# Substitutions in a nanobody against a DUF4177 domain-containing protein

The target, a DUF4177 domain-containing protein from Leptolyngbyaceae: MGKGQRAQAMKWQYLEAYSSVKAGGKLGKNGYRVLTLNNQDYRLSEGLDFLGQQGWELTAVHSIDEAHGGELSRIRTLTYLYIFKRPLDE

The starting nanobody, numbered sequentially rather than by an antibody scheme: QVQLVESGGGLVQAGGSLRLSCAASERTFNLYVVGWFRQAPGKEREFVAAIDLLLNKRDYADSVKGRFTISRDNNKNTISLQMNSLKPEDTAVYYCAAGARVESTRRASRYDHWGQGTQVTVSS

The predicted pose of the binder on its target:
């Protein structure tokens, strides 16, 4: 196997990204969720797929801001924090 | 899929400056690791500088530290290499490269996409 063994202590690097709701494409349509990376919005699945192809593993999702609205306050989390990790290989 | 176009090469006197640019049209370019490599005639391609756009981290070869600066243009899908205090030994074809799964920014084999190169010639 190339350089050394993978038995050495694993070191990790981490990435934080926010996910939010964006207005729908046509007037009056439901919104859709995006993942914001480097100040650009990507559809959530597109962003996750790209990060997965780069070796990032999703390790945590935290709700940050929730919609408040009387009896329906349990309905929507507006913003999630996604935390990813990737091995430092060396 | 990703097509890279370098520009900004040319002839310059020693001590002068040049600014190279690397452009791509794909929206995901903003998430890549982008590197600059160079190759002089008869020599192996060598690492110059890289920027990990997702992590906002930069790396430079020792031979160019303090003289070259890699940067991102937030208004364009463009990475630039500012080259100051140029020396004749900087003469080479400069290549832009991009990789989605780059574990080491210095290894050319880790980059999946390459431009065609732009000539930089530094005369004494």
């Amino acid at each position: 196997m190339g350089k050394g063994q993978r038995a050495q202590a694993m070191k990790w690097q981490y990435l934080e990204a926010y996910s939010s709701v964006k207005a729908g494409g046509k007037l009056g349509k439901n919104g859709y969720r995006v993942l914001t990376l480097n100040n650009q919005d990507y559809r959530l699945s597109e962003g996750l797929d790209f990060l997965g192809q780069q070796g990032w593993e999703l390790t945590a999702v935290h709700s940050i801001d929730e919609a408040h609205g009387g009896e329906l306050s349990r309905i929507r989390t507006l913003t999630y924090l996604y935390i990813f990790k990737r091995p430092l290989d060396e | 899929q990703v097509q890279l176009v370098e520009s900004g090469g040319g002839l310059v006197q020693a001590g002068g400056s040049l600014r190279l640019s690397c452009a791509a049209s794909e929206r995901t370019f903003n998430l890549y690791v982008v590197g600059w490599f160079r190759q002089a005639p008869g020599k192996e391609r060598e690492f110059v500088a890289a920027i990990d756009l997702l992590l906002n981290k930069r790396d430079y070869a020792d031979s160019v530290k303090g003289r070259f600066t890699i940067s991102r243009d937030n208004n364009k899908n463009t990475i630039s290499l500012q080259m100051n205090s140029l020396k004749p030994e900087d003469t080479a074809v400069y290549y832009c490269a991009a990789g989605a799964r780059v574990e080491s920014t210095r290894r050319a084999s880790r980059y999946d996409h390459w431009g065609q190169g732009t000539q930089v010639t530094v005369s004494s």

All structures, and all judgments of whether binding rose, fell or held, were computed rather than measured.

## L31K and E103Y

Together, L31K and E103Y were a predicted setback relative to the starting baseline. In CDR1, L31 had packed against the target's L37, Y42 and F50, a hydrophobic patch that probably suited lysine poorly. In CDR3, tyrosine removed a like-charge pairing with target D89, but the design had no reliable pose in which to assess that.

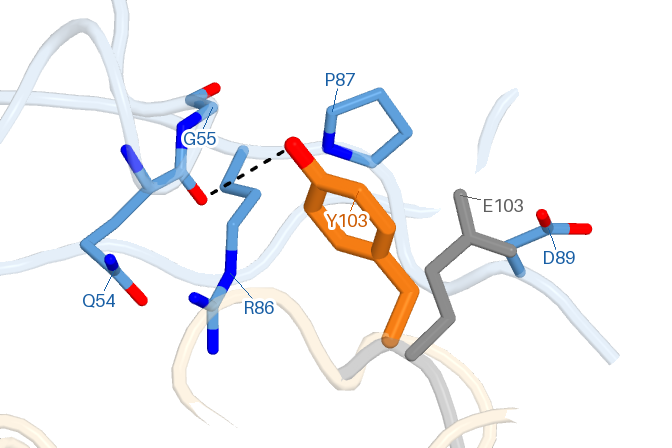
E103Y near target R86, P87 and D89, with the old side chain gray, the new one orange and target residues blue. Throughout, dashed lines are the polar contacts of just the one model drawn; only those that persist from model to model count as bonds in the text.

## L31I and L55K

The predicted effect of L31I with L55K was a reduction in binding. L55, in CDR2, had rested on target W56. The design could not be placed confidently, so either the reshaped side chain at 31 or the new charge at 55 might have been responsible.

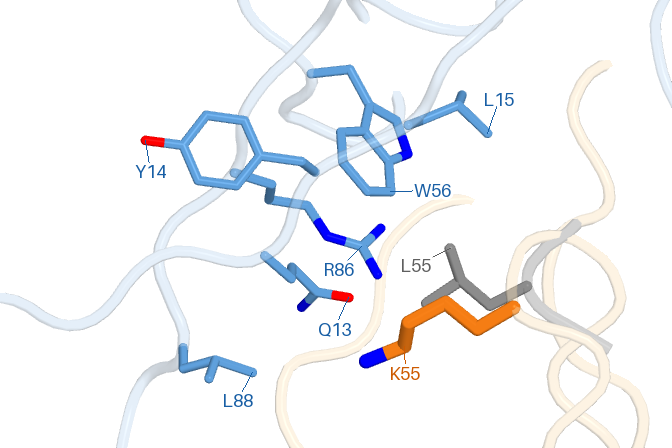
L55K, laid onto the earlier pose, near target Q13, L15 and W56.

## D112E

D112E improved predicted binding and became the baseline. Neither aspartate nor the longer glutamate at this CDR3 position touched the target consistently, so the contacts did not explain the gain.

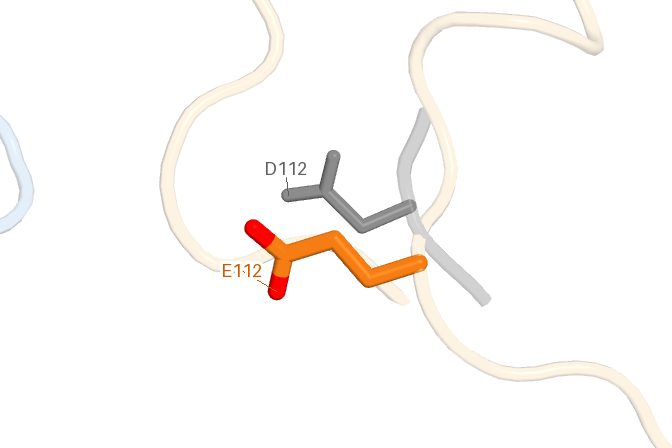
D112E, with no target residue close enough to draw.

## L55F and A100S

Pairing L55F with A100S was computed to be unfavorable. L55 had contacted target W56, while A100 in CDR3 had lain against target F50 and Q54. One side chain grew and the other became polar, but the pose was too uncertain to implicate either.

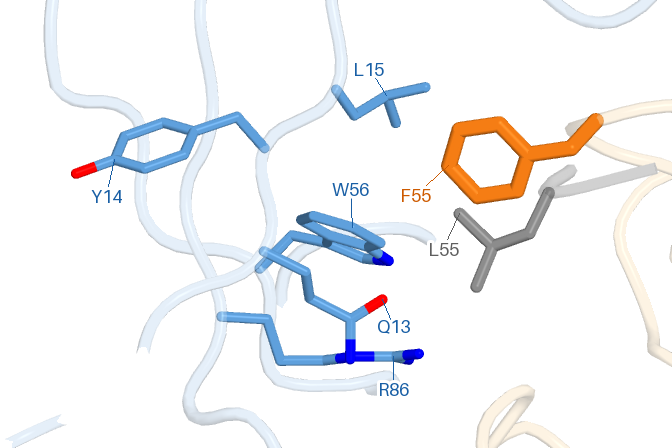
L55F near target Q13, L15 and W56.

## R27V and L54I

R27V with L54I amounted to a large predicted setback, with no dependable pose. In CDR1, R27 had hydrogen-bonded to the backbone of target D41 and packed on target Y42, roles for which valine lacked the polarity and reach. Isoleucine may also have disturbed the CDR2 contact with target L37.

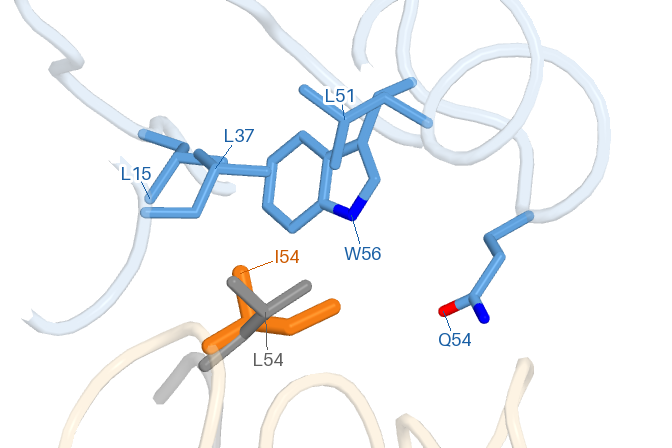
L54I near target L15, L37 and W56.

## L31I

Judged against the baseline, L31I alone sharply reduced predicted binding and left the pose unresolved. Isoleucine is as hydrophobic as leucine but branches closer to the backbone, which suggested that the target's L37, Y42 and F50 selected for shape as well as hydrophobicity.

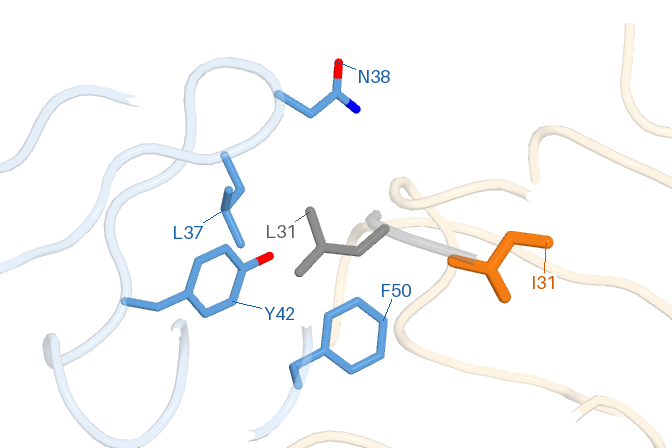
L31I near target L37, Y42 and F50.

## R27K and L55H

R27K and L55H greatly weakened predicted binding, and no convincing complex emerged. Lysine kept the charge at 27 but lacked the guanidinium group that probably engaged the backbone of target D41. Histidine also put a more polar ring where leucine had met target W56, so the cause was ambiguous.

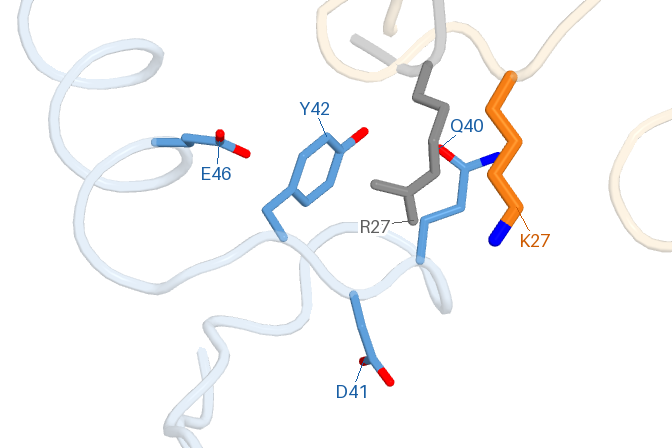
R27K near target D41, Y42 and E46.

## N30R and Y32K

In CDR1, N30R with Y32K was strongly unfavorable in the prediction. N30 had hydrogen-bonded to both the backbone and side chain of target N38, and Y32 had leaned on target F50. Long, charged replacements plausibly suited neither site, though the placement was too uncertain to confirm it.

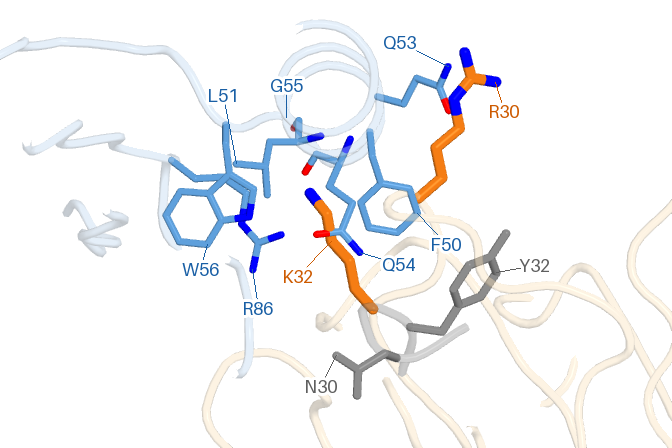
N30R and Y32K, laid onto the earlier pose, with target F50, Q54 and W56.

## N30L and L31F

The verdict on N30L with L31F was a large predicted setback, again without a trustworthy pose. Leucine could not reproduce asparagine's side-chain hydrogen bonds to target N38, and phenylalanine may have crowded the target's L37, Y42 and F50.

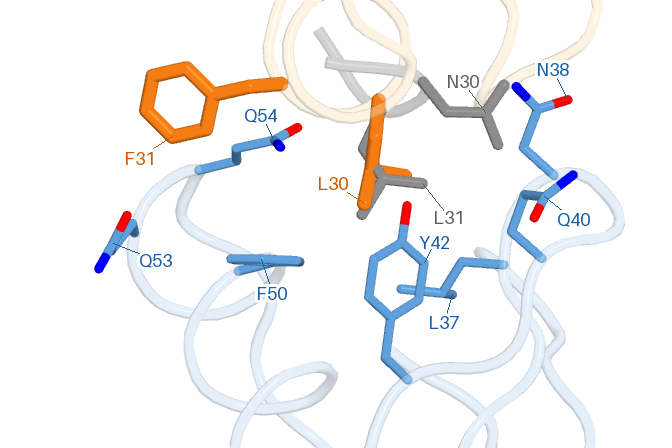
N30L and L31F near target L37, N38, Y42 and F50.

## L53Q and E103R

The modelled effect of L53Q with E103R was an improvement, and both entered the baseline. CDR2 position 53 only grazed target N38 before and after. Arginine at 103 removed the like-charge pairing with target D89 and hydrogen-bonded to the backbone of target P87, although it now sat near the positive target R86. The binder's N30 also picked up target Q40. The contacts pointed toward E103R, but it was not tested alone.

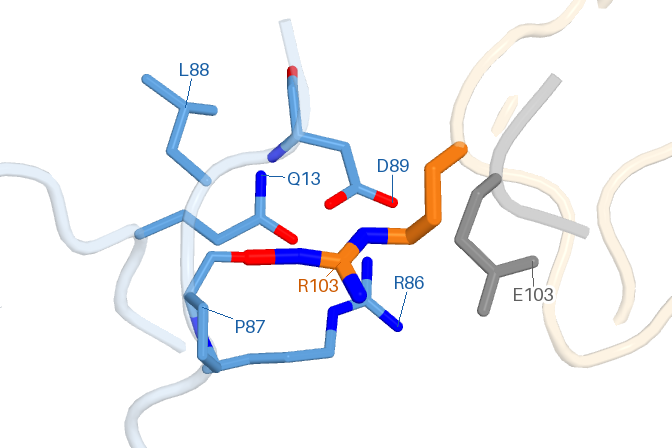
E103R near target R86, P87 and D89.

## R27D and L55N

R27D and L55N markedly weakened predicted binding and gave no credible pose. Aspartate replaced the arginine that had bonded to target D41 with a short, potentially repelled acid. Asparagine, meanwhile, offered target W56 less hydrophobic surface than leucine had.

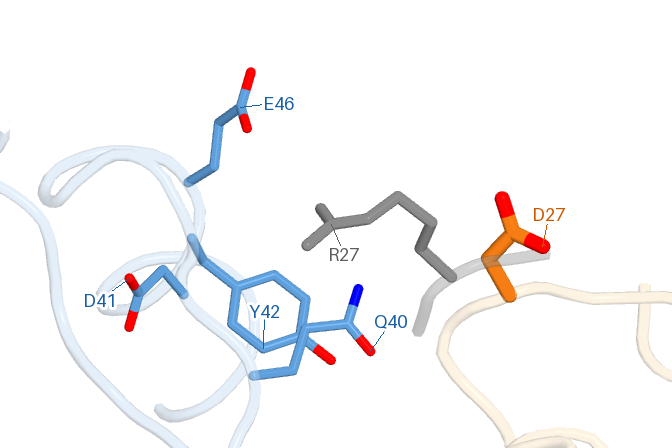
R27D near target D41, Y42 and E46.

## R27L and R103N

R27L with R103N was predicted to be unfavorable. L27 kept the backbone hydrogen bond to target Y42 but lost the packing there and the bond to target D41. Nearby, the binder's T28 left target F50, and N30 lost target Q40 and Y42. N103 still engaged target P87 and D89, so a loosened CDR1 seemed the likelier cause.

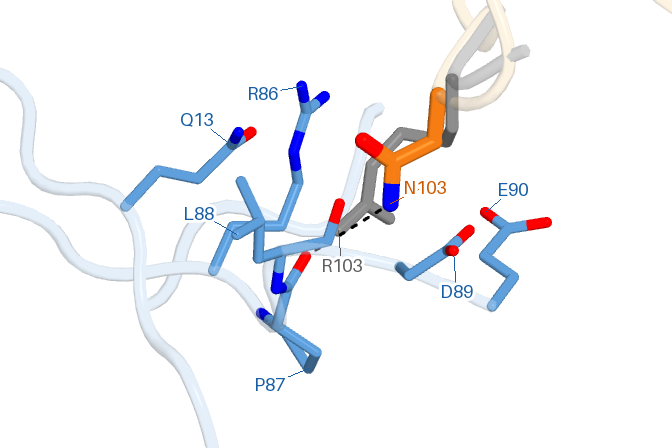
R103N near target R86, P87 and D89.

## A100S and R101P

Taken together, A100S and R101P were a predicted improvement and were carried forward. S100 exchanged alanine's contact with target F50 for hydrogen bonds to target Q54 and R86. P101 gave up arginine's hold on target Q53 and only brushed target R86.

The rest of CDR3 adjusted: V102 settled against target R86 and L88, while R103 traded target R86 and P87 for L88, ending the like-charge pairing. Proline may have stiffened the loop in a shape that let serine make its bonds.

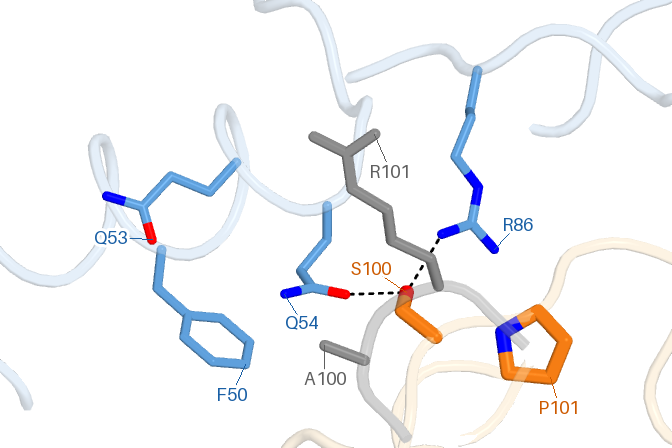
A100S and R101P near target F50, Q53, Q54 and R86.

## N30Y and S104K

Relative to that baseline, N30Y with S104K reduced predicted binding. Y30 kept its backbone bond to target N38 and its packing on Q40, but lost asparagine's side-chain bonds to target L37, N38 and Y42. In CDR3, K104 forfeited serine's hydrogen bond to target D89 and, despite its complementary charge, only skimmed D89 and E90.

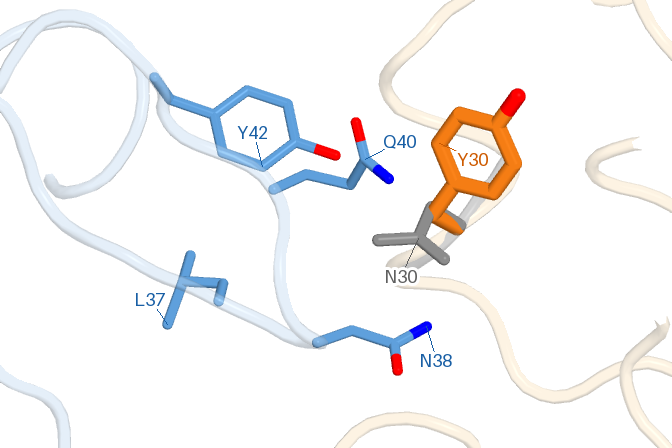
N30Y near target L37, N38, Q40 and Y42.

## N30Y and V102W

N30Y with V102W was expected to weaken binding severely. Y30 shed the same hydrogen bonds. W102 retained target R86 but contacted P87 instead of L88, and the binder's R103 lost L88 too. A new salt bridge from the binder's D52 to target R86 evidently did not compensate.

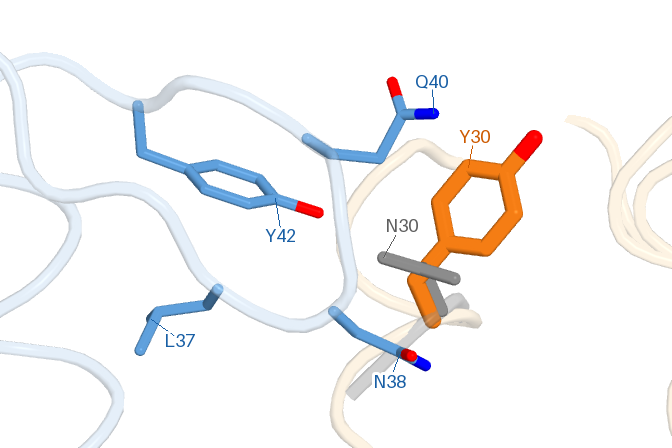
N30Y with target L37, N38, Q40 and Y42.

## L55F and E112T

L55F with E112T was computed to be favorable and became the baseline. Where leucine had touched only target W56, the broader ring also covered target Q13 and L15. The backbones of S100 and P101 gained hydrogen bonds to target R86, although N30 lost its bond to target L37 and L54 left target L15.

T112 had no stable contact, making F55 the more plausible contributor. Since L55F and A100S had earlier fared worse together, their value apparently depended on the surrounding sequence.

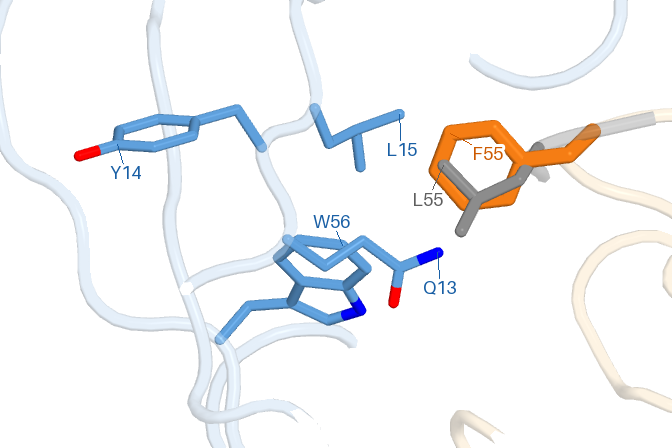
L55F near target Q13, L15 and W56.

## The final design

This last baseline was the best design, carrying L53Q, L55F, A100S, R101P, E103R and D112T. Its predicted binding was far better than the start's, with moderate confidence in the interface.

Final sequence: QVQLVESGGGLVQAGGSLRLSCAASERTFNLYVVGWFRQAPGKEREFVAAIDQLFNKRDYADSVKGRFTISRDNNKNTISLQMNSLKPEDTAVYYCAAGSPVRSTRRASRYTHWGQGTQVTVSS

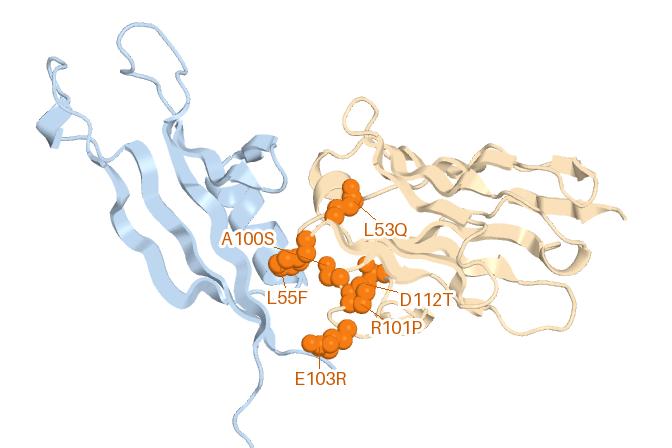
The final complex, with the target pale blue, the binder pale orange and side chains that differ from the start as orange spheres.

## What the target wanted

The predictions favored leaving CDR1 intact: arginine at 27 for target D41 and Y42, asparagine at 30 for hydrogen bonds around target N38, and leucine at 31 against target L37, Y42 and F50, with T28 and Y32 also on F50. Every design that altered this loop fared worse, though only L31I was tested alone.

In CDR2, they favored a hydrophobic ring at 55 across target Q13, L15 and W56, provided the other substitutions were in place. In CDR3, they favored serine and proline at 100 and 101 for target Q54 and R86, followed by a compact valine, an arginine and a hydrogen-bonding serine along target L88 and D89.

The choices to avoid, mostly inferred from paired substitutions, were polar or charged residues at 55, bulk at 30 or 102, an acid at 103, lysine at 104, and even a conservative replacement of L31.